# Side-chain changes in a nanobody against a Gemella DUF2922 protein

The surface covered by this nanobody spans strands, a helix and adjoining loops of a DUF2922 domain-containing protein from Gemella. It mixes hydrophobic side chains with polar groups and lysines.

Target sequence: MEKKLNIYFTTDNKKTYHITLSFPKDDLSKSTVEAVAKKIVDTKVLNNDKHTLTGFKKATYTTREVSELQ

Starting nanobody sequence: EVQLVESGGGLVQPGGSLRLSCAASGFSLSKYFAIHWVRRAPGKGEELVARISVKYGTTYYADSVKGRFTISADISKNTAYLQMNSLRVEDTAVYYCARGLDLGEEGFLHLGIDHWGQGTLVTVSS

Folding the sequences together gives this model.
Amino acid sequence: MEKKLNIYFTTDNKKTYHITLSFPKDDLSKSTVEAVAKKIVDTKVLNNDKHTLTGFKKATYTTREVSELQ
Amino acid sequence: EVQLVESGGGLVQPGGSLRLSCAASGFSLSKYFAIHWVRRAPGKGEELVARISVKYGTTYYADSVKGRFTISADISKNTAYLQMNSLRVEDTAVYYCARGLDLGEEGFLHLGIDHWGQGTLVTVSS
């Protein structure tokens, strides 16, 4: 089963920006992901010419399963 | 632009050794990023093989490769390496270099992977 973590941020132009992470660490809580997202905002590590991240909005998991047919 | 370029794949006999390289550009290995090696065997899912965080001085290895594979980095070349020893047929896979954020204190802030290279094929066969 393939699991991906999506982290959504608010931006300085009042839009939403997200990143998608493969192989997320096991047993992540919302509070842990929110703390990391706040650190991403504070360190400006993902800011660029197109946007400045201003806050955490939400986090979601996406799961994908592929089953071989008989 | 973030880029990861793998090299060093090839054909090798069981028991042999191979060193993969991952040249990174658009970011520094010495900052808030960890480098991962992930492999995908034909018809199988992806397996996280190894991870290195230069900033925090930490490494991770999957149990399937512990004692045989070593991940390292050369900051002056912004390049990570995977030394693969005692190779087995089951190590045959496409090996991907991948970047993830590592903003952590004590590893709690490791998140998964946000950028992937194109992969390099390793074939272990007689």

All structures and effects described here were computed, and none was measured. Residues are numbered sequentially along each chain, without an antibody numbering scheme.

In the starting model, the binder's CDR1 loop placed Tyr32 and Phe33 against target Val45. Its CDR3 loop laid Leu101, Leu103 and Leu111 across target residues including Leu21, Val36 and Ile40, while its framework met target Phe23. Each step was built on the best design so far and compared with it.

## Step 1: Phe33Leu + Leu101Glu

With Phe33Leu + Leu101Glu, the binder was predicted to hold the target less firmly. Binder Phe33 had rested on target Val45, and binder Leu101 on target Ile40, Val45 and Leu46. The variant could not be placed reliably. Burying a carboxylate among hydrocarbons is costly, which makes glutamate a plausible cause, though the lost ring may also have mattered. Both changes were dropped.

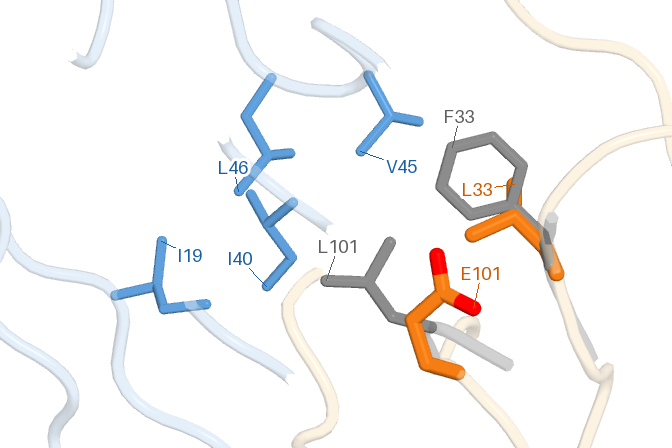
Phe33Leu + Leu101Glu laid onto the earlier pose, with old side chains gray, new ones orange, and target Ile19, Ile40, Val45 and Leu46 blue. Throughout, dashed lines are the polar contacts of just the one model drawn; the discussion ignores those that don't recur across predictions.

## Step 2: Phe108Glu + Leu109His

Phe108Glu + Leu109His made the modelled binder neither tighter nor looser. In CDR3, Phe108 had only grazed target Lys25 and Thr32, and Leu109 had brushed target Val36. Neither replacement found a lasting partner, so there was probably little to lose or gain. The starting design stayed in place.

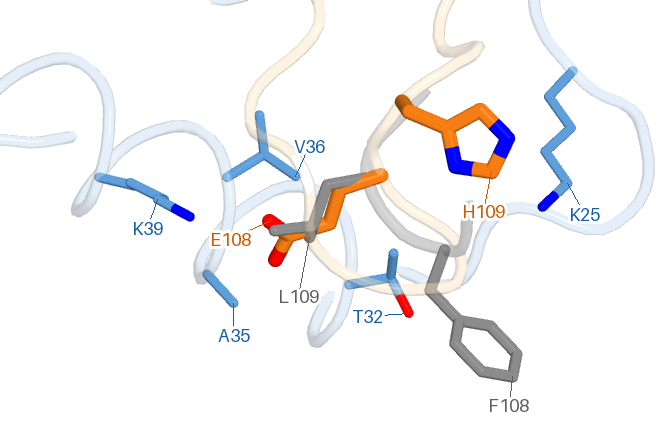
Phe108Glu + Leu109His with target Lys25, Thr32, Ala35, Val36 and Lys39.

## Step 3: Phe108Asp

The computed effect of Phe108Asp on binding was neutral. The faint contacts of the ring gave way to a backbone hydrogen bond with target Lys25. A new hydrogen bond need not help, since it may merely replace one made with water. The change was not kept.

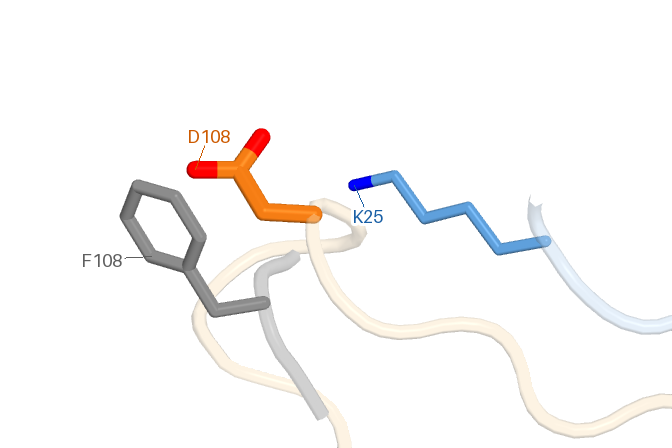
Phe108Asp with target Lys25.

## Step 4: Ser28Thr + Phe108Leu

Ser28Thr + Phe108Leu left predicted binding essentially unchanged. Position 28 in CDR1 had no stable contact as either serine or threonine. Binder Leu108 settled against target Val36, a reasonable hydrophobic pairing, but it brought no evident advantage, and neither change was retained.

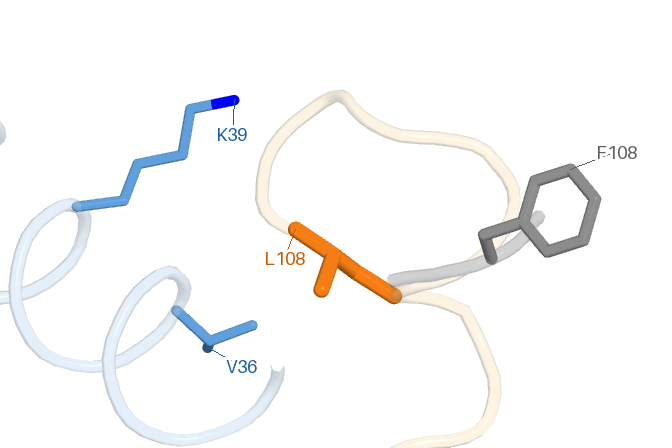
Phe108Leu with target Val36 and Lys39, the old binder laid onto the new pose.

## Step 5: Leu111Tyr

When introduced into this binder, Leu111Tyr had no appreciable effect on modelled binding. The CDR3 leucine had lain against target Leu21 and Val36, whereas tyrosine leaned on target Phe23. One set of nonpolar contacts may have compensated for the other. The starting design remained the best so far.

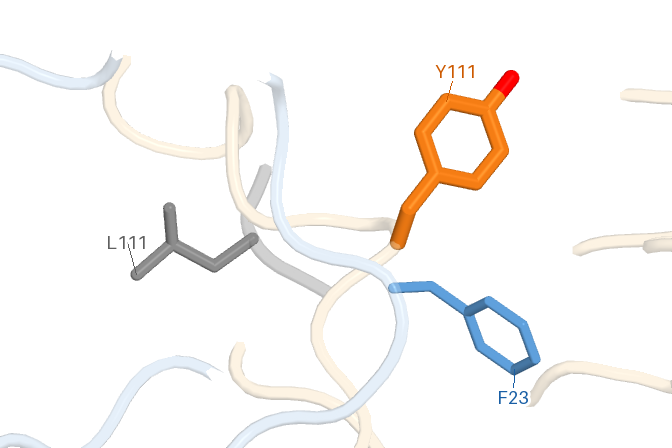
Leu111Tyr with target Phe23, the old binder superimposed on the new pose.

## Step 6: Leu101Phe

With Leu101Phe, the binder was predicted to hold the target more firmly. Leucine had touched target Ile40, Val45 and Leu46. Phenylalanine kept the Leu46 contact and reached Ile19 and Leu21 on the target's strand, suggesting that the larger ring filled this hydrophobic patch better.

The gain came although binder Val38 and Ile113 lost contact with target Phe23. Binder Glu46 also moved away from the like-charged target Glu2, but that had happened without benefit in steps 2 and 5. Phe101 was carried forward.

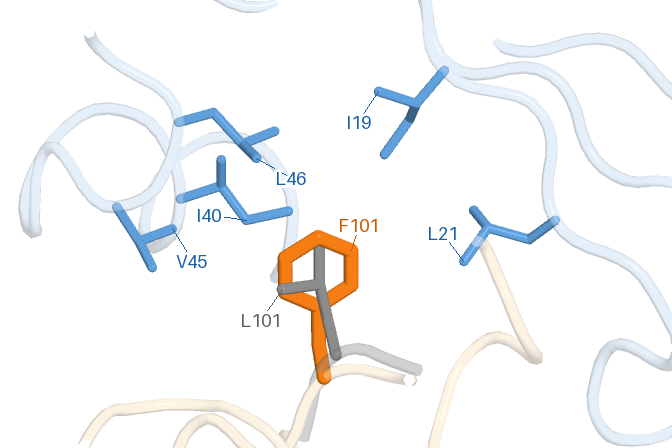
Leu101Phe with target Ile19, Leu21, Ile40, Val45 and Leu46.

## Step 7: Gly112Ser

Gly112Ser gave a looser binder in the predictions than the best design so far. This CDR3 glycine had skimmed the target from Leu21 to Pro24. Serine pressed on target Leu21, and nearby contacts shifted: binder Leu111 left target Val36, while binder Phe108 and Ile113 met target Leu28 and Phe23, respectively. Even a small side chain apparently disturbed the loop's fit, so glycine stayed.

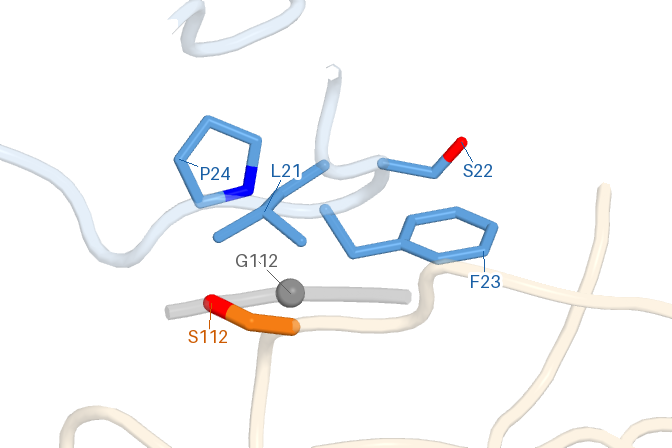
Gly112Ser with target Leu21, Ser22, Phe23 and Pro24.

## Step 8: Leu103Arg

The effect of Leu103Arg was a large reduction in computed binding. The CDR3 leucine had nestled against Val36, Lys39 and Ile40 of the target helix, with a backbone hydrogen bond to Lys39. No dependable pose emerged for the variant. Arginine would presumably bring positive charge onto a hydrophobic surface beside an already positive lysine. It was discarded.

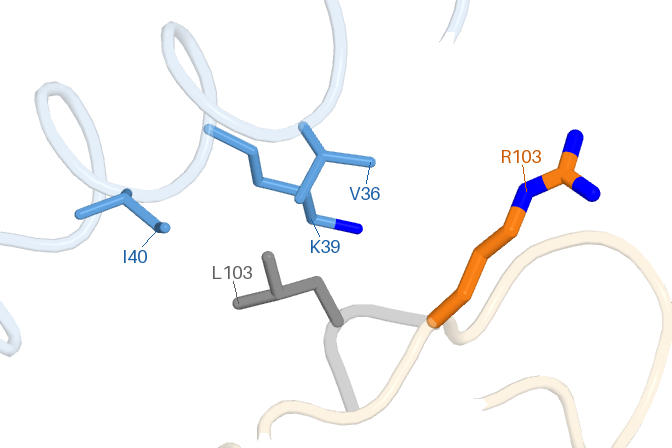
Leu103Arg laid onto the earlier pose, with target Val36, Lys39 and Ile40.

## Step 9: Gly112Ile

Gly112Ile greatly weakened predicted binding and was rejected. Glycine had lain close along target residues 21 to 24, but with isoleucine the binder's placement became uncertain. Together with the serine result, this suggested too little room for a side chain, or a backbone shape that glycine adopts most easily.

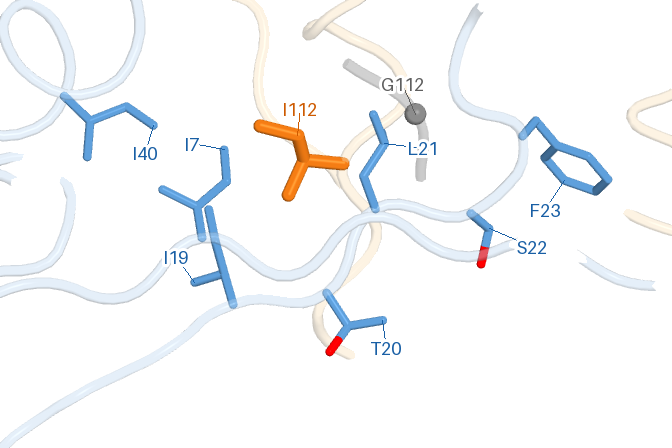
Gly112Ile with target Ile7, Ile19 through Phe23, and Ile40.

## Step 10: Phe101Ser + His110Glu

Introduced together, Phe101Ser + His110Glu severely impaired modelled binding. Binder Phe101 had covered target Ile19, Leu21 and Leu46, while binder His110 had only brushed target Lys25. The variant had no trustworthy pose. Replacing a well-packed ring with a small polar group seemed the likelier cause, although the two changes were not separated. Neither was kept.

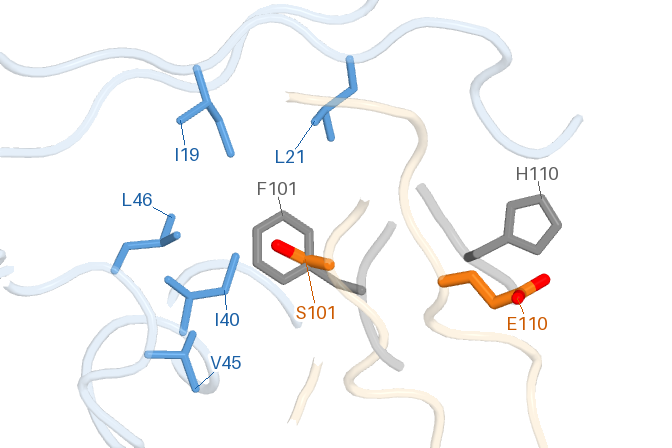
Phe101Ser + His110Glu with target Ile19, Leu21, Ile40, Val45 and Leu46.

## Step 11: Tyr32Asp

With Tyr32Asp, the binder was expected to grip the target less firmly. The CDR1 tyrosine had rested on target Thr43, whereas the shorter aspartate scarcely reached target Thr43 and Val45. It probably gave up useful packing and offered a charge with no partner in return. Tyrosine was retained.

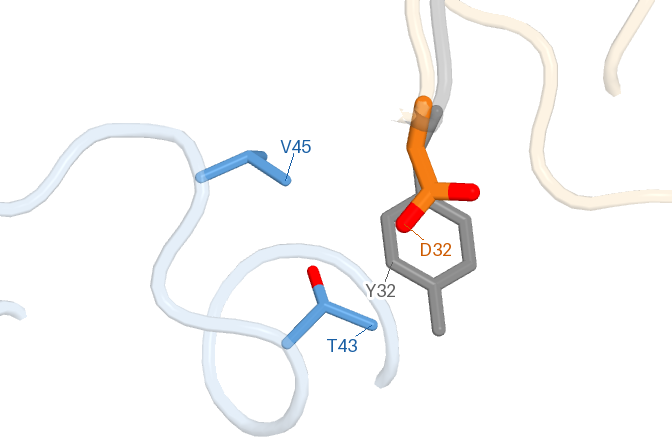
Tyr32Asp with target Thr43 and Val45.

## Step 12: Leu103Tyr + Gly107Asp

Leu103Tyr + Gly107Asp made a far tighter binder in the predictions. Tyrosine preserved the leucine's packing on target Val36, Lys39 and Ile40 and extended it to Thr43. A hydrogen bond to target Thr43 replaced the backbone bond to Lys39. Binder position 107, previously without a steady partner, now grazed target Thr32, and binder Phe108 came to rest on target Lys39.

A ring tipped with a hydroxyl suits a hydrophobic helix face ending in threonine, so tyrosine offered a plausible explanation, but its share could not be separated from the aspartate's. Both joined Phe101 in the best design so far.

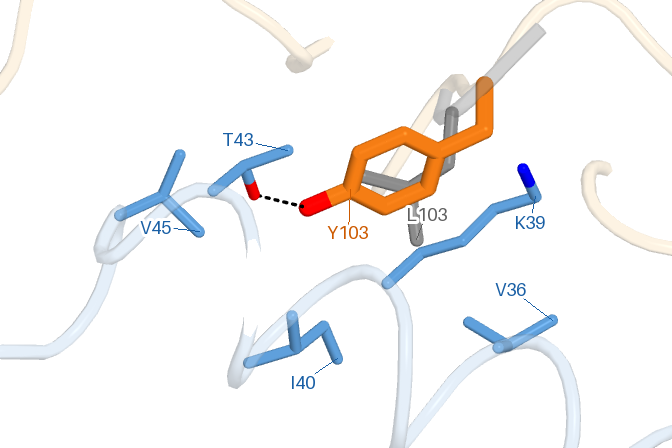
Leu103Tyr with target Val36, Lys39, Ile40, Thr43 and Val45.

## Step 13: Phe108Tyr

Judged against the best design so far, the computed effect of Phe108Tyr was neutral. Phenylalanine had by now lain against target Ala35, Val36 and Lys39, while tyrosine merely brushed target Lys25. Binder Leu109 gained contact with target Thr32, and binder His110 lost its packing on target Lys25. The ring's helix contacts thus appeared dispensable. The change was not adopted.

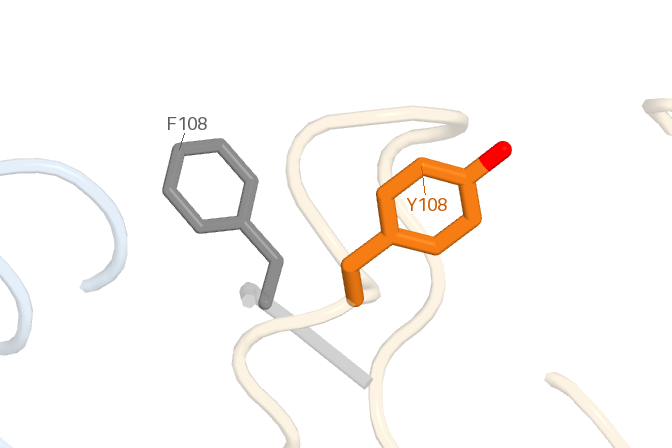
Phe108Tyr, the old binder laid onto the new pose, with no target residue near enough to be drawn.

## Step 14: Tyr103His + Phe108Gln

Tyr103His + Phe108Gln sharply weakened predicted binding. Histidine touched target Val36 and made a backbone hydrogen bond to Lys39, but lost the tyrosine's wider packing and its bond to target Thr43. Binder Gln108 found no lasting contact. Because position 108 had tolerated varied replacements, the smaller, more polar ring at 103 was the likelier cause, though it was not tested alone. Both were dropped.

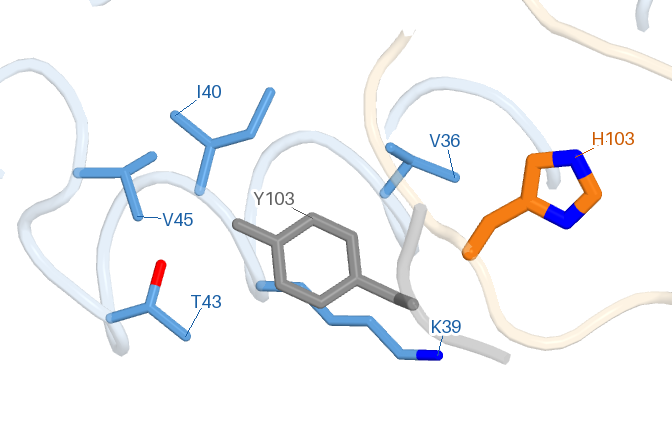
Tyr103His with target Val36, Lys39, Ile40, Thr43 and Val45.

## Step 15: Ser30Asn + Phe108Gly

When introduced into this binder, Ser30Asn + Phe108Gly improved modelled binding. Position 30 in CDR1 made no steady contact before or after. Glycine gave up the ring's packing on the target helix, only grazing Val36, and binder Leu111 left target Leu28. However, binder Glu105 formed a salt bridge with target Lys39, and binder Asp107 settled on target Thr32.

The changed residues' own contacts did not explain the gain. Glycine may have let its neighbours approach the helix, though a role for asparagine could not be excluded. Both changes were carried forward.

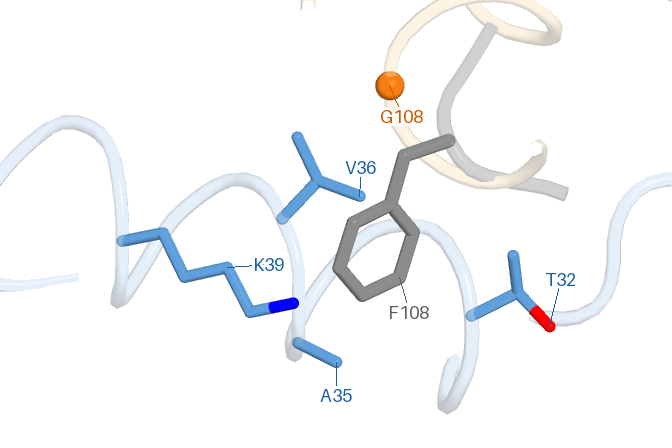
Phe108Gly with target Thr32, Ala35, Val36 and Lys39.

## Step 16: Gly112Glu

With Gly112Glu, the binder was predicted to hold the target far less firmly. Where glycine had only skimmed the surface, glutamate pressed on target Leu21 and Pro24 and hydrogen-bonded to the backbone of target Lys25. Meanwhile binder Tyr103 lost target Val36, and binder Asp107 left target Thr32, taking over from binder Glu105 in the salt bridge with target Lys39. Accommodating the side chain probably cost the loop more than the new contacts returned. Glycine was kept.

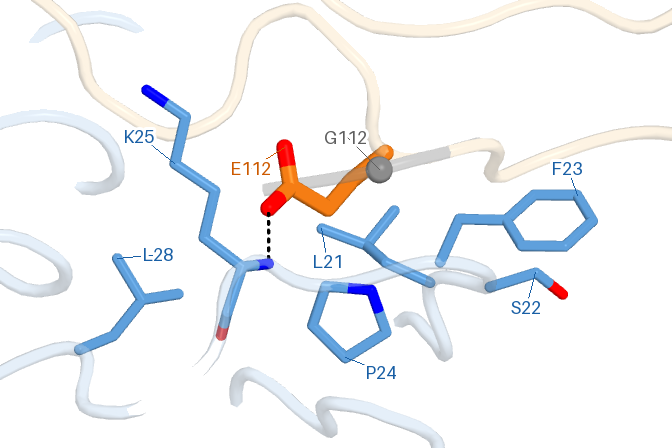
Gly112Glu with target Leu21 through Lys25, and Leu28.

## The resulting design and what the target wants

The best design overall came from step 15 and carried Ser30Asn + Leu101Phe + Leu103Tyr + Gly107Asp + Phe108Gly. It was predicted to bind far better than the starting nanobody, with a confidently modelled interface.

Final sequence: EVQLVESGGGLVQPGGSLRLSCAASGFSLNKYFAIHWVRRAPGKGEELVARISVKYGTTYYADSVKGRFTISADISKNTAYLQMNSLRVEDTAVYYCARGFDYGEEDGLHLGIDHWGQGTLVTVSS

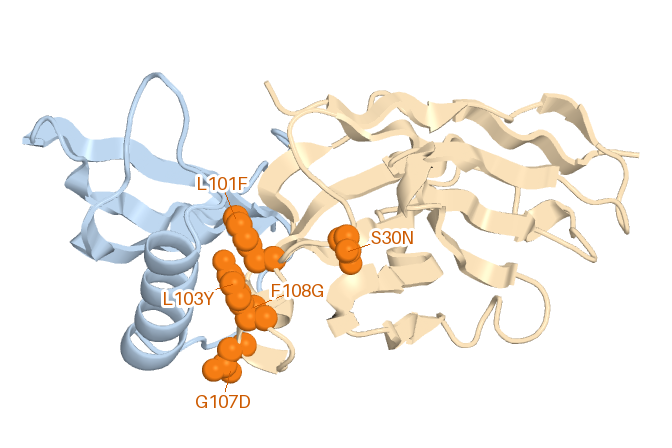
The whole final complex, with the target pale blue, the binder pale orange and the side chains that differ from the start as orange spheres.

The predictions favored two aromatic anchors in CDR3. Phenylalanine at 101 covered the hydrophobic patch of target Ile19, Leu21, Ile40, Val45 and Leu46. Tyrosine at 103, introduced with Asp107, lay along the target helix and hydrogen-bonded to Thr43. In CDR1, tyrosine at 32 was preferred to aspartate beside target Thr43 and Val45.

Around these anchors, binder Glu105 paired with target Lys39, and binder Leu111 lay against target Leu5, Val33 and Val36. Binder His110 and Ile113 made backbone-to-backbone hydrogen bonds with target Lys25 and Ser22, respectively. Between them, binder position 112 favored glycine over every replacement tried. Position 108 was permissive, and the best design had no side chain there.

The predictions argued against charged or small polar residues at binder positions 101 and 103, although much of that evidence came from paired changes. They also argued against adding bulk at 112, even when it created new contacts. They favored aromatic packing on the target's hydrophobic surface, supported by a loop able to lie close along its strand.